# A minibinder for the sheet of a zeta toxin domain

The binder covers a largely hydrophobic set of β-strands, bordered by loops and a charged helix, on a zeta toxin domain-containing protein from Bacteroidota. Every structure here comes from a model, and every effect on binding is predicted by scoring those structures, with nothing measured.

Target sequence: MNTFLHFVQLSLQQADFQPEKVAFEAGRIMLNRINELLNNNESFAFETTLSTLSYKNKILEAKEKGYTITLLFFWLQNVGLAKERVKTRVAEGGHNIEPDVIERRYIKGIKNLFEIYLPIVDGALIFDNSIGKHELIARKILNERLEIIKELTFVALKGSYD

Starting binder: MTREEFRYRRNEGGSVIIAFKNPELAKEFLRARAALPPERVDEGMDAIHDILMDHPEDSDEEFIRELIRRLQ

The predicted pose of the binder on its target:
């Protein structure tokens, strides 16, 4: 796991703040690094909003090579919280992301979680991360069904995308 | 990277994908993380940071086993 922290740090610093140029380069660097780790049969980790389909085929490739793929998702209950956290980073010297881009990534990420990524990962934990709390709302342990822990919160999450 | 910088990435409402070579270790990790109460989550994030700073030569398996131990 030593490499996933470095890779996550690089991706977070660049991908979240410059949606066109920085996100494109961070995405390419991330995919190239994942390819290296897969070729070396090494464990890896990365952070993503799930708003892109770029990782779907990589996940399937890793599973074919014998990896167990797990996904931890940290939900903010509304897009306003995501926008506020970007503004805080800008005030601290981070790069700005336009609010409409934030909103599209937020909705697409939740849609892709349910429609693309949950069906293909081996395990998952879904958290409500709204008020600094990492409250577990659902879990999928290997070879088990998705277990709903906080039913009303889960319904709100699943209903947040159309 | 500081502990605070590490926590900041986790608080952006994103996701983390972790690819394990050992499925039993993946199961143990998921169970430990799922059982971690909200008031100890920052402690768990600090544990990741501390293990990486204190044991940079550990294998992936040694890292995950130590993390699970600290999450209990």
């Amino acid at each position: 796991m030593n490499t996933f922290l470095h890779f996550v740090q690089l991706s977070l610093q660049q991908a979240d703040f410059q949606p066109e140029k920085v996100a494109f380069e961070a995405g390419r660097i991330m995919l190239n690094r994942i390819n290296e780790l897969l070729n070396n049969n090494e464990s890896f980790a990365f952070e993503t909003t799930l708003s892109t389909l770029s990782y779907k085929n990589k996940i399937l490739e890793a599973k074919e090579k014998g990896y167990t793929i797990t996904l931890l998702f940290f939900w903010l209950q509304n897009v306003g919280l995501a926008k506020e956290r970007v503004k805080t980073r800008v005030a601290e010297g981070g790069h700005n992301i336009e609010p409409d881009v934030i909103e599209r990534r937020y909705i697409k990420g939740i849609k892709n979680l349910f429609e693309i990524y949950l069906p293909i990962v081996d395990g998952a934990l879904i958290f409500d991360n709204s008020i600094g709390k990492h409250e577990l709302i659902a879990r999928k342990i290997l070879n088990e069904r998705l277990e709903i822990i906080k039913e009303l919160t889960f319904v709100a999450l699943k209903g947040s995308y159309d | 990277m500081t502990r605070e910088e590490f926590r900041y990435r986790r608080n952006e409402g994103g996701s983390v994908i972790i690819a394990f070579k050992n499925p039993e270790l993946a199961k143990e990790f998921l169970r430990a993380r799922a059982a971690l109460p909200p008031e100890r989550v920052d402690e768990g994030m600090d544990a990741i940071h501390d293990i990486l700073m204190d044991h940079p030569e550990d294998s992936d398996e040694e890292f995950i086993r130590e993390l699970i131990r600290r999450l209990q």

Binder residues 15 to 20 form a strand that pairs with target Phe44 to Thr48 on one side and Thr68 to Leu72 on the other, while four binder helices cover the surroundings. Each round modifies the template, the best design so far, and is compared with it.

## The central strand and its flanking helices

Round 1 puts tyrosine in place of Phe20 and asparagine in place of Ala34, and is strongly disfavored by the calculation. The original residues rest on target Thr70 and Leu125, respectively. Added polarity may suit these contacts poorly, but the variant yields no reliable pose to inspect.

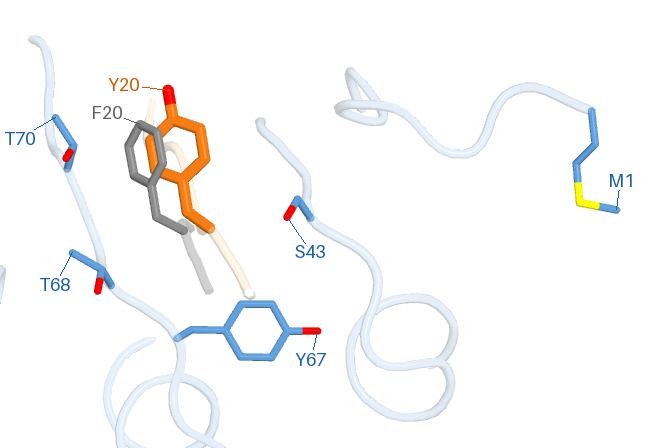
Tyrosine (orange) in place of binder Phe20 (gray), with target residues including Thr68 and Thr70 in blue. The close-ups each come from a single predicted structure, whose polar contacts are dashed; the discussion ignores those that don't recur across predictions.

With tyrosine in place of Leu52 and aspartate in place of Ile64, round 2 is far inferior by the score. Leu52 lies against target Leu5, whereas the tyrosine only grazes target Phe7 in a shifted pose. Position 64 has no lasting target contact either way, so any harm from aspartate might arise within the binder's fold.

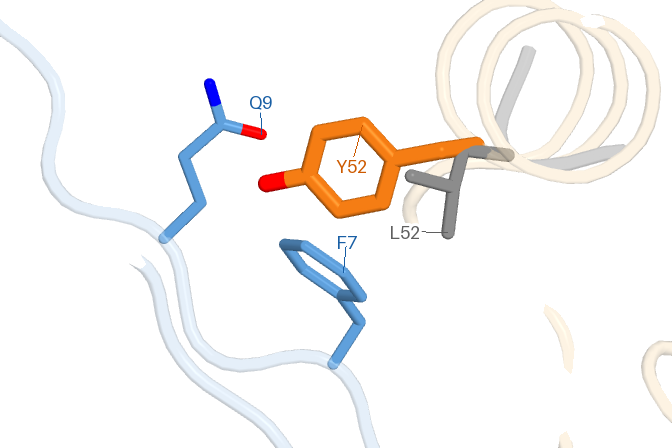
Tyrosine in place of Leu52 near target Phe7 and Gln9, with the old binder overlaid on the new pose.

Round 3, aspartate in place of Ser15 and leucine in place of Ala26, is predicted to diminish binding sharply. Ser15 hydrogen-bonds to the backbone of target Thr48 beside target Leu50 and Phe73, and Ala26 meets target Thr68. No dependable pose emerges; a buried charge and crowding are both plausible causes.

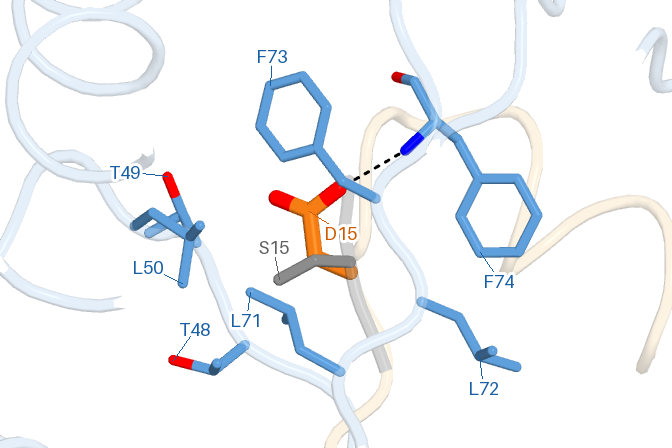
Aspartate in place of Ser15, among target Thr48, Leu50 and Phe73.

Isoleucine in place of Ala19 and phenylalanine in place of Leu30 leave round 4 heavily disfavored. Position 19 switches its backbone pairing from target Phe44 to Thr70, and position 30 leaves its pocket around target Leu125 and Ile141 to brush Phe74. The strand is realigned, perhaps because one or both larger side chains cannot fit the original arrangement.

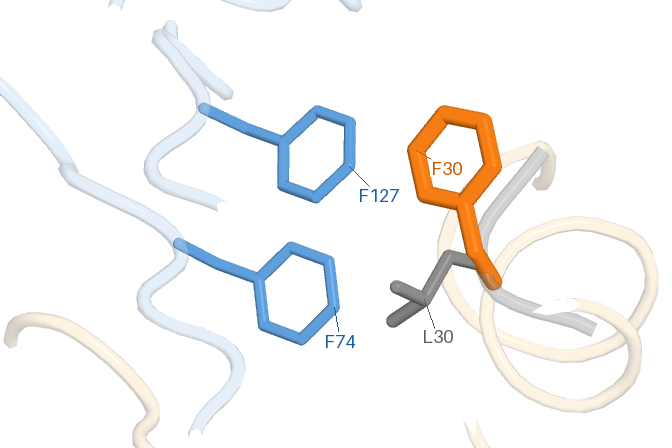
Phenylalanine in place of Leu30 near target Phe74 and Phe127, with the old binder overlaid on the new pose.

## The binder's amino-terminal end

Round 5 tries aspartate in place of Tyr8 and is inferior by the score. Tyrosine lightly touches target Arg85, Arg89 and Glu92, while aspartate settles against Arg89. The charges look complementary, but losses elsewhere may outweigh that, including binder Arg33's packing against target Leu125 and Phe127.

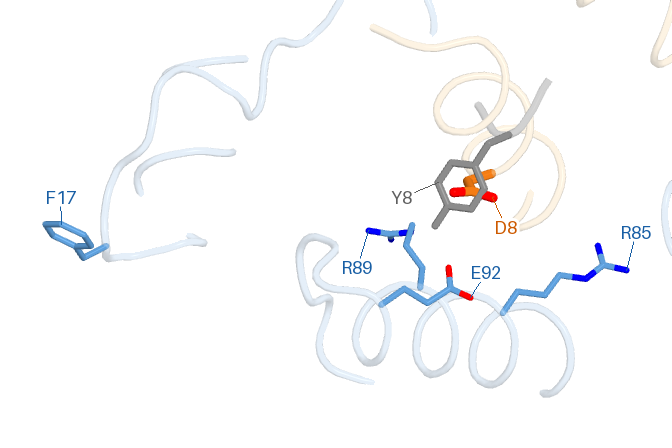
Aspartate in place of Tyr8, with target Arg85, Arg89 and Glu92.

Histidine in place of Met1, in round 6, is predicted to diminish binding greatly. Methionine has no persistent target partner, and histidine adds a hydrogen bond to the backbone of target Leu10. The contacts do not explain the penalty.

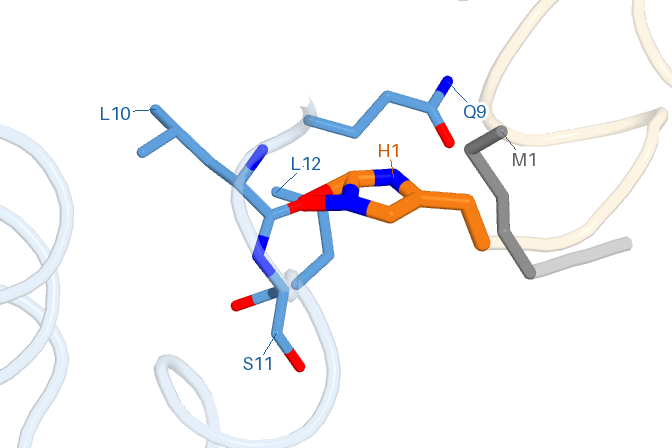
Histidine in place of Met1 near target Gln9 to Leu12, with the old binder overlaid on the new pose.

## The strand and the binder's outer contacts

Round 7 combines leucine in place of Val16 with threonine in place of Ser59 and is favored by the calculation, becoming the template. Leucine keeps the backbone bond to target Leu72 and adds packing against it, plausibly through its longer reach. Threonine meets target Asn2, where serine had no regular contact. The pose also shifts, and neither substitution can be credited alone.

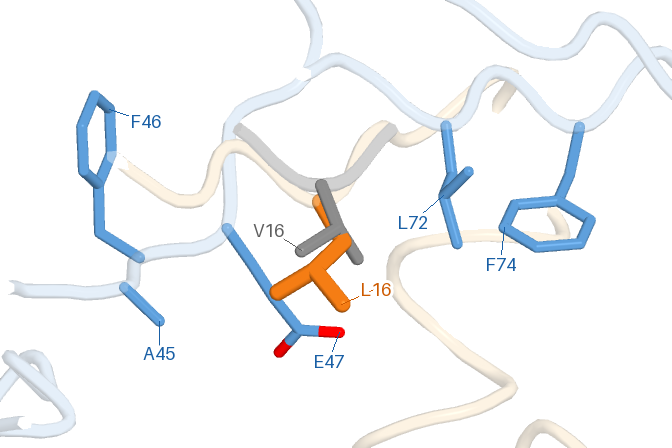
Leucine in place of Val16, with target Phe46, Leu72 and Phe74.

Phenylalanine in place of Asp58 makes round 8 inferior to this new template by the score. Asp58 shares a backbone hydrogen bond with target Leu5; phenylalanine loses touch with the target, and the pose moves. Aspartate may support the loop shape that this bond requires.

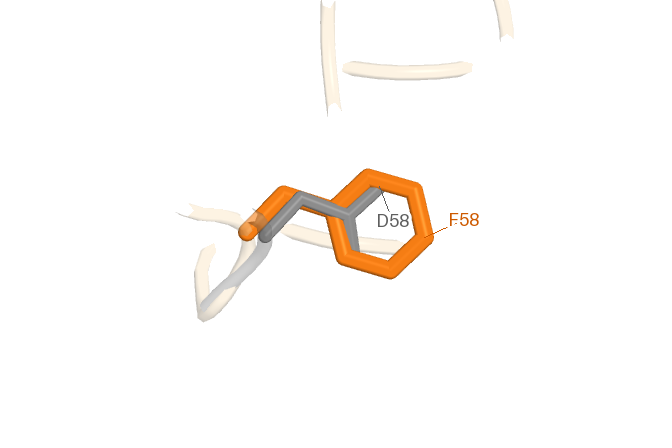
Phenylalanine in place of Asp58, with the old binder overlaid on the new pose and no target residue near enough to draw.

In round 9, tryptophan in place of Leu16 and tyrosine in place of Ile18 are disfavored. Tryptophan trades packing on target Leu72 for Phe4, Phe46, Glu47 and Phe74, while tyrosine keeps only one of two hydrogen bonds to target Thr70. Large rings may strain the strand's fit despite reaching more neighbors.

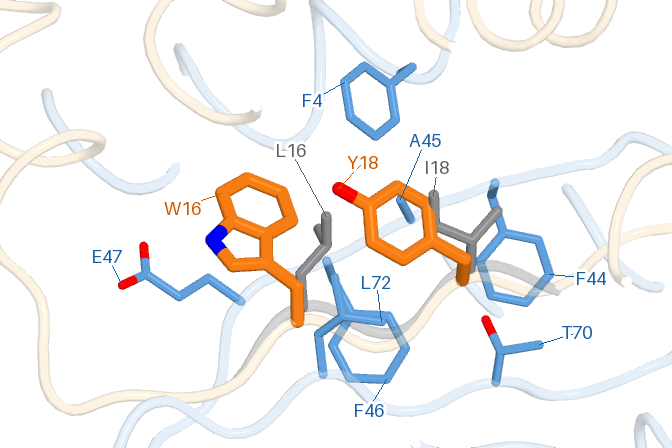
Tryptophan in place of Leu16 and tyrosine in place of Ile18, with target Phe46, Thr70 and Leu72.

Round 10 puts threonine in place of Ile17 and lysine in place of Ile18, leaving predicted binding about the same and the template unchanged. Threonine loses target Leu71 but retains Phe46, and lysine lies on target Ala45 as isoleucine does, presumably through its hydrocarbon stem. The backbone bonds at both positions survive, which may explain the tolerance.

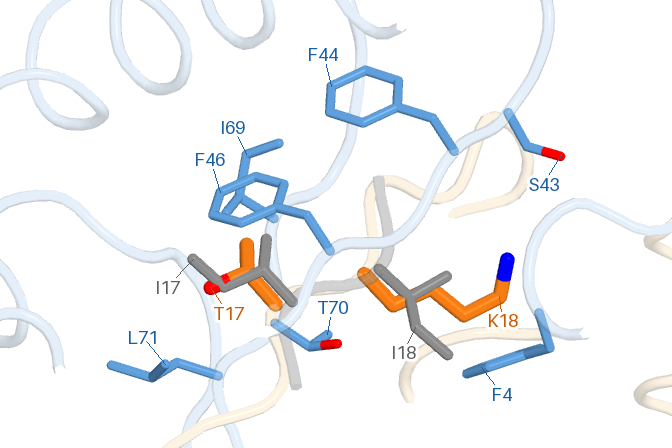
Threonine in place of Ile17 and lysine in place of Ile18, with target Phe46, Thr70 and Leu71.

Leucine in place of Pro38 is strongly disfavored in round 11. Proline touches target His134, and leucine reaches both His134 and Glu135, so the contacts offer no explanation. Proline's rigidity may help set the start of the binder's third helix.

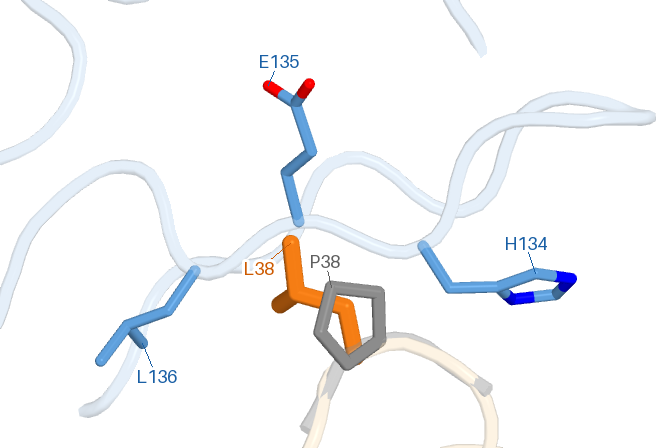
Leucine in place of Pro38, beside target His134, Glu135 and Leu136.

Round 12, threonine in place of Ser15, scores about level with the template and is not kept. The backbone bond to target Thr48 and contact with target Leu50 persist. Threonine also reaches target Leu71, suggesting room for a methyl group but little reward for it.

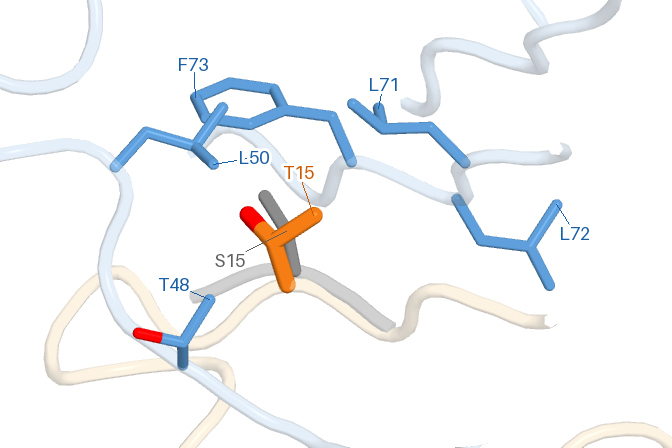
Threonine in place of Ser15, with target Thr48, Leu50 and Leu71.

## The first helix and the neighboring strand

Pairing leucine in place of Phe6 with glutamate in place of Ile18, round 13 is far inferior by the score. Position 6 keeps target Phe7 but loses Glu47. Glutamate hydrogen-bonds to target Thr70 yet gives up the packing on target Ala45. Either loss could contribute.

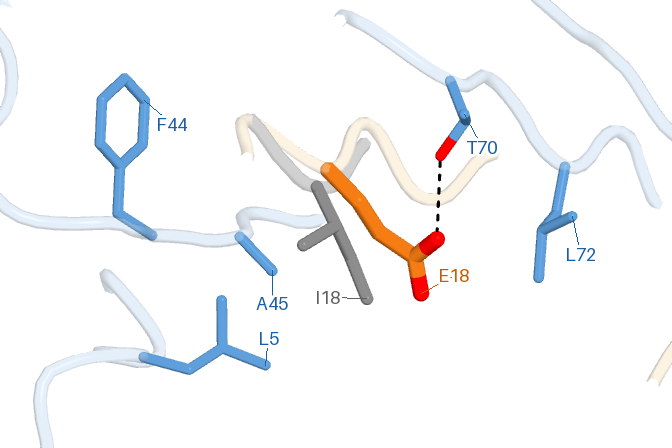
Glutamate in place of Ile18, with target Ala45, Thr70 and Leu72.

Glutamate in place of Phe6, alone in round 14, is predicted to diminish binding steeply. A ring lying against target Phe7 and Glu47 gives way to a negative charge close to that same Glu47. Lost packing and charge repulsion probably act together.

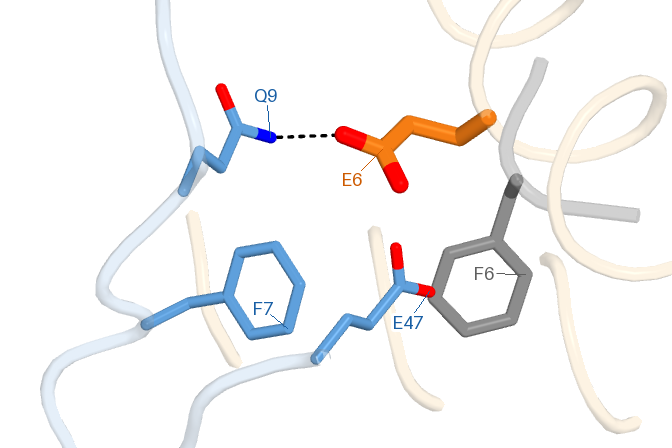
Glutamate in place of Phe6, near target Phe7, Gln9 and Glu47.

Round 15 joins threonine in place of Ser15 with glutamate in place of Asp60, and the calculation is essentially indifferent, so the template stands. Threonine again adds target Leu71. Glutamate reproduces aspartate's hydrogen bonds to target Thr3 and Ser43, so the longer acid appears to fit.

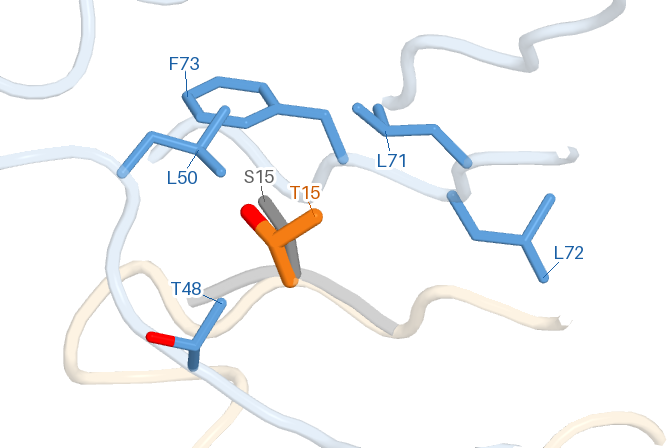
Threonine in place of Ser15, among target Thr48, Leu50, Leu71 and Phe73.

Isoleucine in place of Phe6 and phenylalanine in place of Leu16 are disfavored in round 16. As the pose shifts, position 6 lets go of target Phe7 and Glu47. The new ring at 16 touches both, among others, but stops packing against target Leu72. Supplying those contacts from the strand apparently does not compensate.

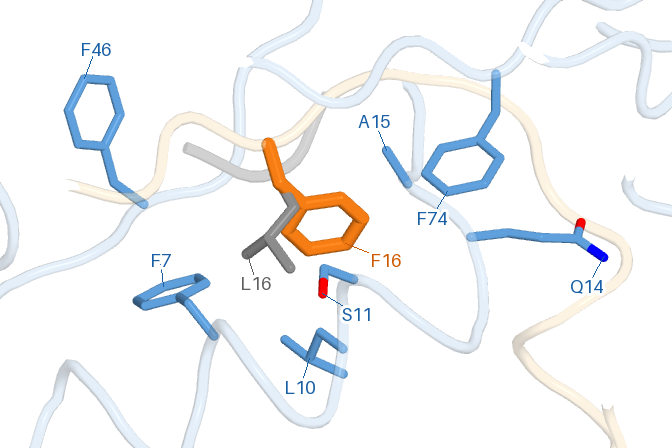
Phenylalanine in place of Leu16, with target Phe7, Leu10, Ser11 and Phe74.

Round 17 uses leucine in place of Ile18 and is inferior by the score. Contacts with target Ala45 and Thr70 are unchanged, though binder Met53 loses target Phe7 and Gln9. The cause is unclear: isoleucine's β-branching suits strands, but unbranched lysine is tolerated in round 10.

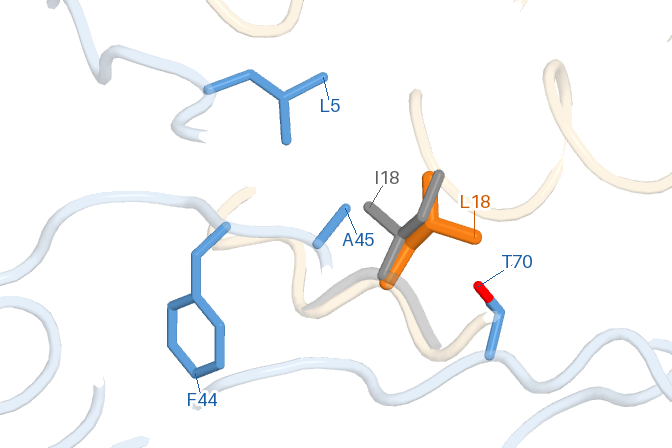
Leucine in place of Ile18, with target Leu5, Ala45 and Thr70.

## The second helix on the face of the sheet

Valine in place of Leu30, in round 18, is strongly disfavored by the calculation. Leucine spans target Thr70, Gly123, Leu125, Ile141 and Leu142, whereas valine misses Gly123 and Leu142. The shorter side chain probably underfills this mostly nonpolar pocket.

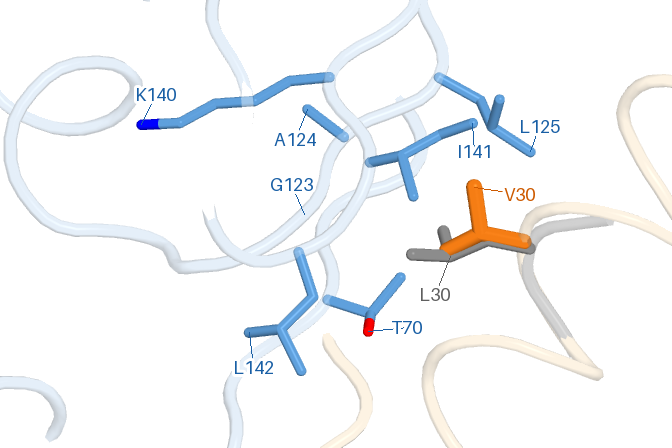
Valine in place of Leu30, with target Gly123, Leu125, Ile141 and Leu142.

Round 19 puts methionine in place of Arg33, is predicted to boost binding, and becomes the template. Both side chains only skim target Leu72, Leu125 and Phe127, with arginine also brushing target Phe74. An uncharged chain likely suits this greasy patch better. Farther away, binder Tyr8 and Arg10 gain hydrogen bonds to target Glu92 and Asn129, respectively.

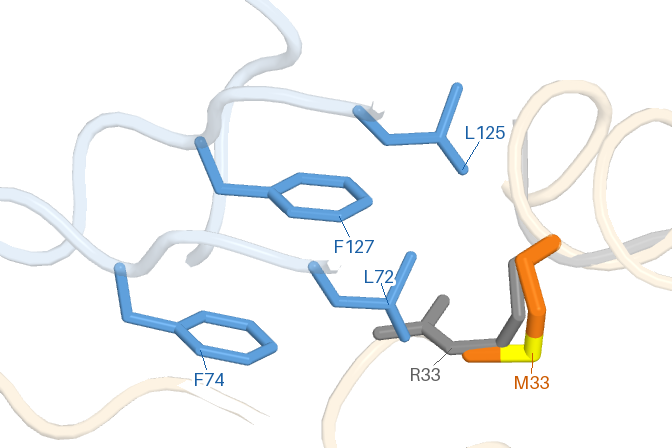
Methionine in place of Arg33, with target Leu72, Phe74, Leu125 and Phe127.

## The interface as a whole

The best design carries leucine in place of Val16, methionine in place of Arg33 and threonine in place of Ser59. It is superior to the start by the score, and its interface is modelled with confidence.

Final binder: MTREEFRYRRNEGGSLIIAFKNPELAKEFLRAMAALPPERVDEGMDAIHDILMDHPEDTDEEFIRELIRRLQ

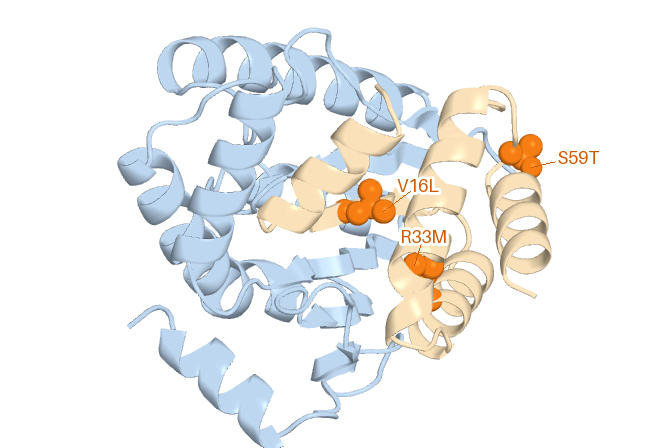
The final complex, with the target pale blue, the binder pale orange and the substituted side chains as orange spheres.

The predictions favor a binder strand paired along both edges, with modestly sized side chains at its center. That means serine or threonine at 15, leucine at 16 (favored together with Thr59), and isoleucines at 17 and 18, although a threonine and lysine pair is tolerated there. Designs with aromatic rings at 16 or 18, acids at 15 or 18, or replacements for Ala19 or Phe20 all fare worse, though each carries a second substitution.

Around the strand, the predictions favor binder Leu30 in the pocket by target Leu125 and Ile141, uncharged methionine at 33 over the adjacent hydrophobic patch, and binder Phe6 against target Phe7 and Glu47. They also favor retaining the binder's Met1, Tyr8, Pro38 and Asp58. They argue against shortening Leu30, placing an acid beside target Glu47, or adding bulk simply to touch more of the target.